Researcher: The target is a gamma-glutamylcyclotransferase AIG2-like domain-containing protein from Rhodobacterales: MEALFVYGTLRASADHPMGRLLRDHARLVGRGHIRARLYVIDDPDEPGQNFYPGALPSPDPEDRVHGEVYEVVDPEAVFPAFDRYEACSPDHPEPHEFILREVPVTMEDGATLRARSYLYSWDVGDAERVTSGRYEDRAPDVR

The starting antibody Fv is: VH: QVQLVQSGAEVKKPGASVKVSCKASGYNFERYFLHWVRQAPGQGLEWMGYIVPGNSITKYNEKFKGKATMTSDTSASTAYMELSSLRSDDTAVYYCAREARREQVLDYWGQGTTVTVSS VL: DIVMTQSPSTLSASVGDRVTITCKASQSIYAYLAWYQQKPGKAPKLLISDASSLRSGVPSRFSGSGSGTEFTLTISSLQPDDFATYFCQQYLGLLYTFGQGTKLEIK

Structure prediction before any mutation:
């Protein structure tokens, strides 16, 4: 199974291009969480202008980032587009801000499965941590 | 504010070459793809390729391989496109355009550079 | 190669009219389609991304729809500033192609 875990603006329910891609080429398996910390990333290419979620793996079992798992029915339609969106395609300069990694996902029904997810790989510095692990709980953007 | 300023119009004879520049400002030049698009007189838009200034990776439309060479100078925040062995059907306006971060659309365009190839 | 075909090639209309411009792809491009406006002597201006997402600062009278192989750009009440040439563009994968353009002229 080609499984993808999404934890922010990339969900199929989002009014977002990548959400549409998931609706067209993937099947929702369910909701779950990964062992990670969630941050509000201030886009280093557009400081103060563009903010997005970034999840970093954590050894602490109480750290959770919530999201959705999809079975990718058409990998050739999905992964190249996500790679470009996450700026980690082969053409993008290294080091890549996000890296696609396989992670264990704890599903709401208690099952564990492995899925790939785009995880943040840069230093978060003093970025806001969203301790609930749900991006919608972030503080309002500073203008 | 994002701005792309291109070099001025050029008149060339067949067989010559031309190098068009595109100076970028208002954003991190190294991290955005920069595209070249041409428009022949009375014609539509035609994608030529892109360059990634941060690592100098290029991708060309097959039609323009061998005709166009794209380069960049990150210290000057400037991209270049050279056209070789010019022919009269290379007469066109040439645009540079920035690809939006996290989208594959061209959100900012240069003013265009007219290249005229005539005997 | 994905061929993008626009219709009509030229459209005559009056201020206040509702106009539609269509763009057909030779194969499915899902929703990877943008619309640009170009006025004479000017560079194109991005209006719509992802088939239907209106760019910031673009008047709400512009809208886009479609997916797969057929797409439309609609101007609900034509204004004098809207007389221009309109191009669709596909961006599936790493290949980019434009439609041949639709010139919108004042009647």

Modeller: All structures and changes in binding here are predictions, not measurements.

Researcher: Numbering sequentially along each chain, what does light A31G do? This CDR-L1 alanine only grazes target R20.

Modeller: Predicted binding is much stronger, and this mutant becomes the working design. The glycine just brushes target P17 and R20, but contacts appear elsewhere: heavy R101 forms a salt bridge with target E97, light D50 hydrogen-bonds to target H16, and light S67 rests against target R20. Removing the methyl group may let the loop settle more closely.

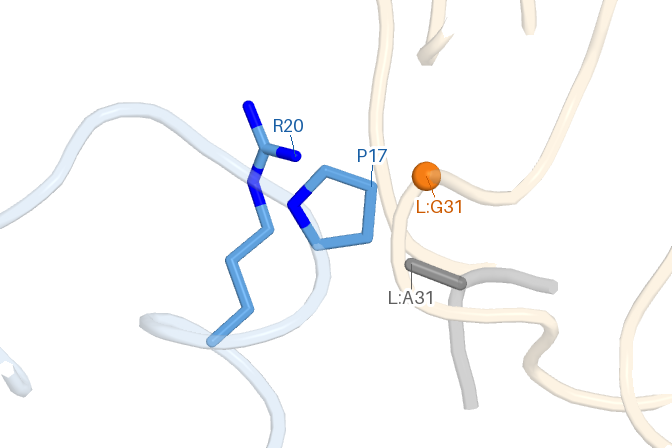
Light A31G beside target P17 and R20, with the old side chain gray, the new one orange and target residues blue. These views use one predicted model apiece and draw its polar contacts as dashes; the description keeps to bonds found in a majority of the models.

Researcher: Heavy R101, in CDR-H3, now forms salt bridges with target D45 and E97. What about R101I?

Modeller: Predicted binding is essentially unchanged, and the working design keeps arginine. Isoleucine packs against target D45, while heavy R31 loses target W122 and heavy Y32 loses its hydrogen bond to target E46. The positive charge here appears dispensable.

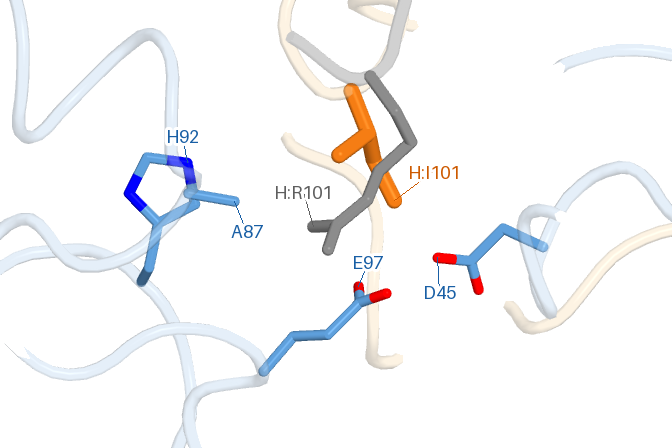
Heavy R101I with target D45, A87, H92 and E97.

Researcher: Heavy G54, in CDR-H2, hardly reaches target P93. How does G54V fare?

Modeller: It scores far below the working design, with no reliable binding arrangement predicted. Glycine stays, and may be needed for a tight turn or a space too small for branched valine.

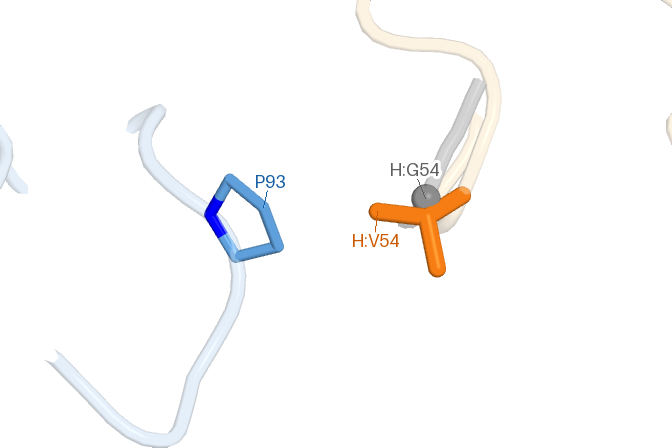
Heavy G54V near target P93.

Researcher: And heavy R102I? This CDR-H3 arginine packs against target Y52 and Y85, hydrogen-bonds to Y52 and the Y85 backbone, and forms salt bridges with target E86 and E97.

Modeller: That replacement is predicted to be severely damaging and is dropped. The complex cannot be modelled with confidence. Isoleucine has none of arginine's reach, charge or side-chain hydrogen bonding, any of which could matter in this aromatic, acidic patch.

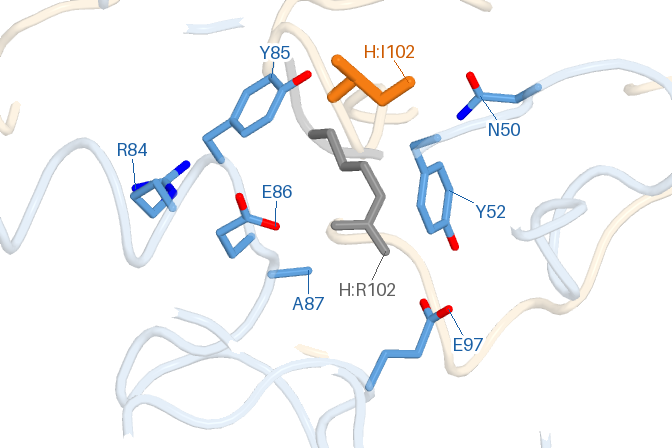
Heavy R102I laid onto the earlier design's pose, with target Y52, Y85, E86 and E97.

Researcher: Suppose heavy R101F and light Y30L come together. The arginine pairs with target D45 and E97; the CDR-L1 tyrosine lies against target R20, D24 and H25 and hydrogen-bonds to H25.

Modeller: Predicted affinity decreases sharply, and neither is kept. There is no dependable structure to inspect. Since heavy position 101 tolerates isoleucine, suspicion falls on the lost tyrosine, but this mutant cannot separate the two effects.

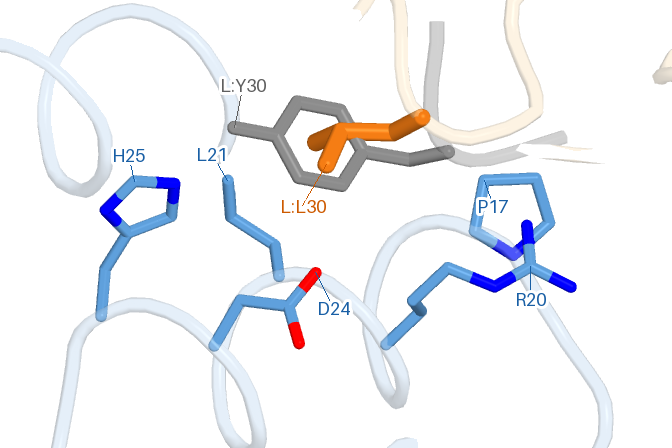
Light Y30L with target R20, D24 and H25.

Researcher: What about light Y30F alone, at that same contact with target R20, D24 and H25?

Modeller: Predicted binding is far weaker, so tyrosine remains. Phenylalanine touches target L21, D24 and H25 but makes no hydrogen bond. Light Y32 gains target M18, yet the three contacts gained elsewhere with light A31G disappear. The hydroxyl probably helps position the loop.

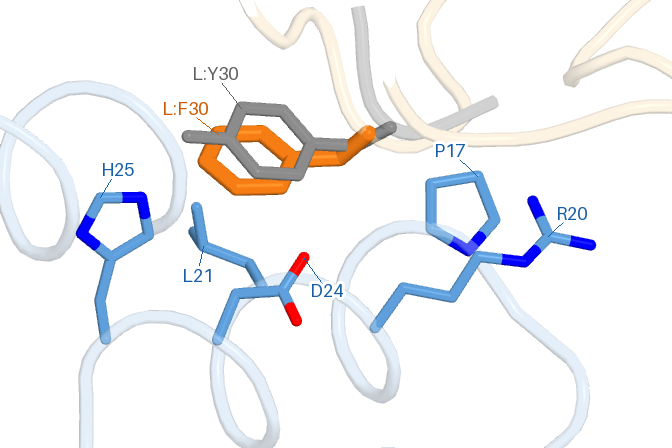
Light Y30F with target R20, L21, D24 and H25.

Researcher: Heavy I57, in CDR-H2, rests on target D91. What happens with I57E?

Modeller: Predicted binding is greatly reduced, and the mutant is set aside. Glutamate brings a negative charge close to target D91. Salt bridges from heavy R31 to target E97 and heavy R102 to target E86 vanish, although light Y32 gains target M18. Losing isoleucine's fit likely hurts, with repulsion adding to the cost.

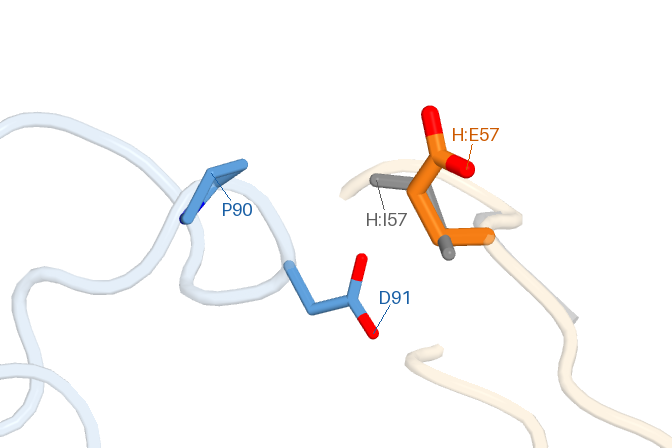
Heavy I57E beside target P90 and D91.

Researcher: In the same loop, heavy Y50 hydrogen-bonds to target D91. What does Y50K do?

Modeller: It scores well below the working design, a large loss, and is not kept. Its placement on the target is uncertain. Although lysine complements aspartate's charge, a rigid ring may be needed to hold the hydrogen-bond donor in place.

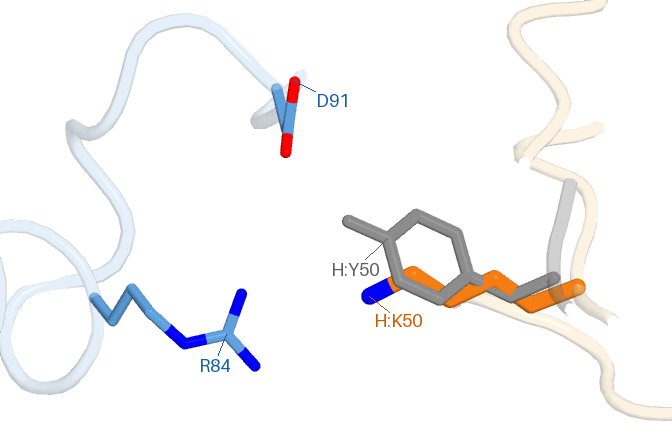
Heavy Y50K with target R84 and D91.

Researcher: Returning to the isoleucine against target D91, how does heavy I57Y fare?

Modeller: Predicted affinity decreases steeply, with no trustworthy model of the complex, so isoleucine stays. Together with the glutamate result, this suggests a preference for a compact, nonpolar side chain.

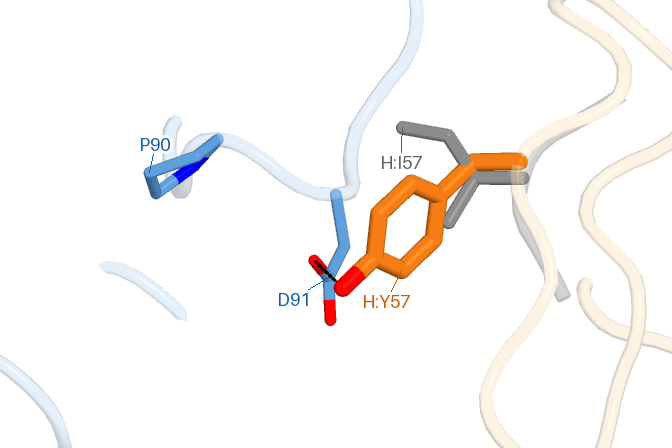
Heavy I57Y beside target P90 and D91.

Researcher: Light Y32, in CDR-L1, lies against target P17. What about Y32F?

Modeller: This is predicted to be advantageous and joins the working design. Phenylalanine contacts both target P17 and M18. These nonpolar neighbours plausibly favor a ring without a hydroxyl, whereas at light position 30 the hydroxyl has a hydrogen-bond partner.

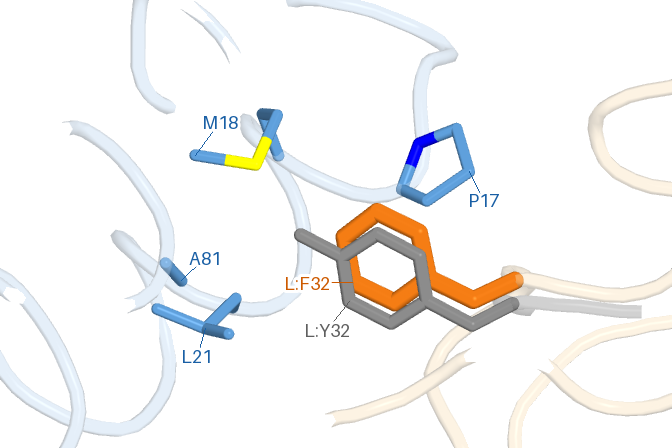
Light Y32F with target P17, M18, L21 and A81.

Researcher: Consider heavy Y32A with light Y30A. Heavy Y32, in CDR-H1, packs against target D45 and hydrogen-bonds to its backbone and to target E46. Light Y30 now touches target R20, L21, D24 and H25, hydrogen-bonding to H25 and, through its own backbone, to R20.

Modeller: Predicted binding is weaker, so both tyrosines stay. Heavy A32 makes no lasting contact, and light A30 retains only packing against target R20. Heavy R101 gains a salt bridge to target D43 and a hydrogen bond to target Y52, apparently too little to compensate. Neither replacement can be blamed individually.

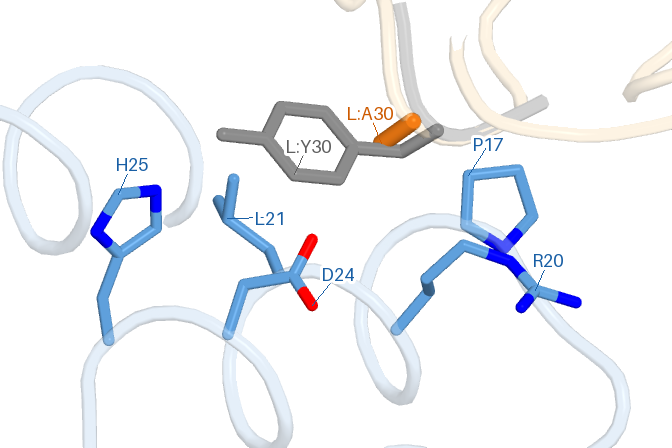
Light Y30A with target R20, L21, D24 and H25.

Researcher: What of heavy E99Q with light D50N? The CDR-H3 glutamate forms a salt bridge with target R84, and the CDR-L2 aspartate sits against target P17.

Modeller: Predicted affinity increases, and both enter the working design. Heavy Q99 has no persistent target contact, while light N50 still meets target P17. Target R84 gains a hydrogen bond to the light L92 backbone and loses one to light Y96; heavy R101 loses its bridge to target E97. These contacts do not readily explain the gain. Shedding two negative charges may suit this acidic target, but neither replacement earns the credit alone.

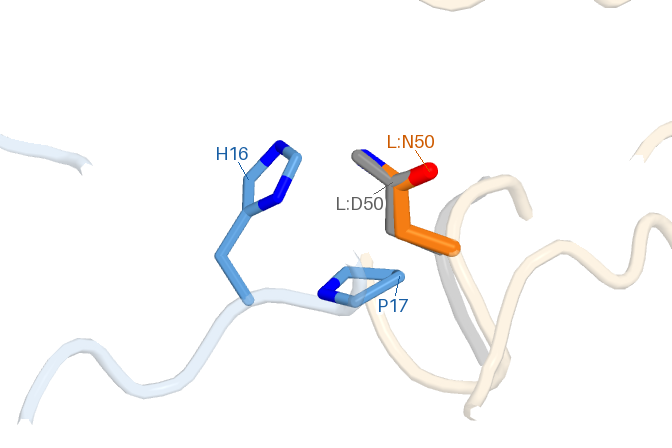
Light D50N near target H16 and P17.

Researcher: In this working design, heavy R102 only packs against target Y52 and Y85. What does R102I do here?

Modeller: Predicted binding is again much weaker, and no convincing complex emerges. Arginine stays; its length or charge seems to matter even without modelled salt bridges.

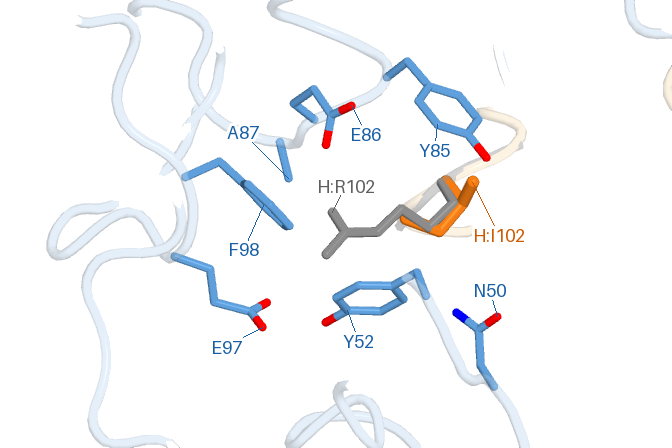
Heavy R102I laid onto the earlier design's pose, with target Y52, Y85, E86 and E97.

Researcher: And heavy E30N? This CDR-H1 glutamate only skims target P93.

Modeller: It is predicted to be tolerated, with no clear gain, so glutamate remains. Asparagine makes the same faint contact, suggesting a peripheral position.

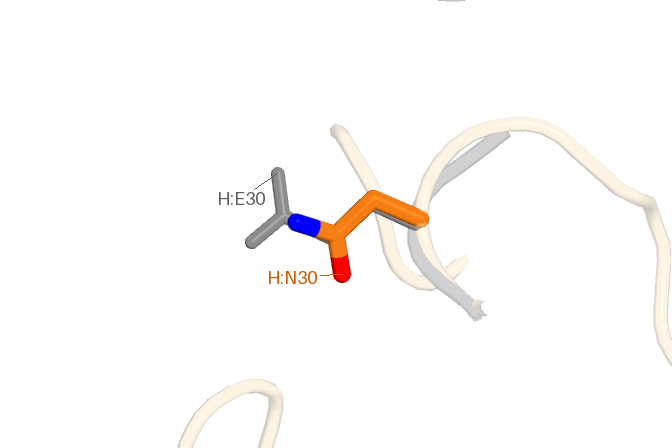
Heavy E30N, with no target residue close enough to be drawn.

Researcher: Which design comes out best overall?

Modeller: The one carrying light A31G, Y32F and D50N with heavy E99Q. It scores far above the start, and its interface is confidently predicted: VH: QVQLVQSGAEVKKPGASVKVSCKASGYNFERYFLHWVRQAPGQGLEWMGYIVPGNSITKYNEKFKGKATMTSDTSASTAYMELSSLRSDDTAVYYCARQARREQVLDYWGQGTTVTVSS VL: DIVMTQSPSTLSASVGDRVTITCKASQSIYGFLAWYQQKPGKAPKLLISNASSLRSGVPSRFSGSGSGTEFTLTISSLQPDDFATYFCQQYLGLLYTFGQGTKLEIK

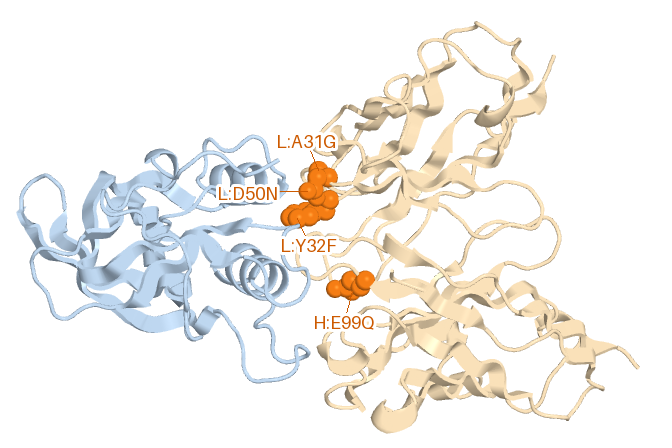
The whole final complex, with the target pale blue, the binder pale orange and side chains that differ from the start as orange spheres.

Researcher: What does this target want from a binder?

Modeller: Along the target helix spanning P17 to H25, the predictions favor tyrosine at light 30, glycine at light 31 and phenylalanine at light 32. Against target Y52 and Y85, they favor arginine at heavy 102. Around target D91 and P93, they prefer hydrogen-bonding heavy Y50, tiny heavy G54 and nonpolar heavy I57. Heavy R31, Y32 and R101 meet target D45, though position 101 also accepts isoleucine. Neutral amides at heavy 99 and light 50 are favored as a pair.

The predictions argue against removing the light Y30 hydroxyl, crowding heavy 54, putting an acid or a large ring at heavy 57, or trading heavy Y50 for lysine or heavy R102 for isoleucine.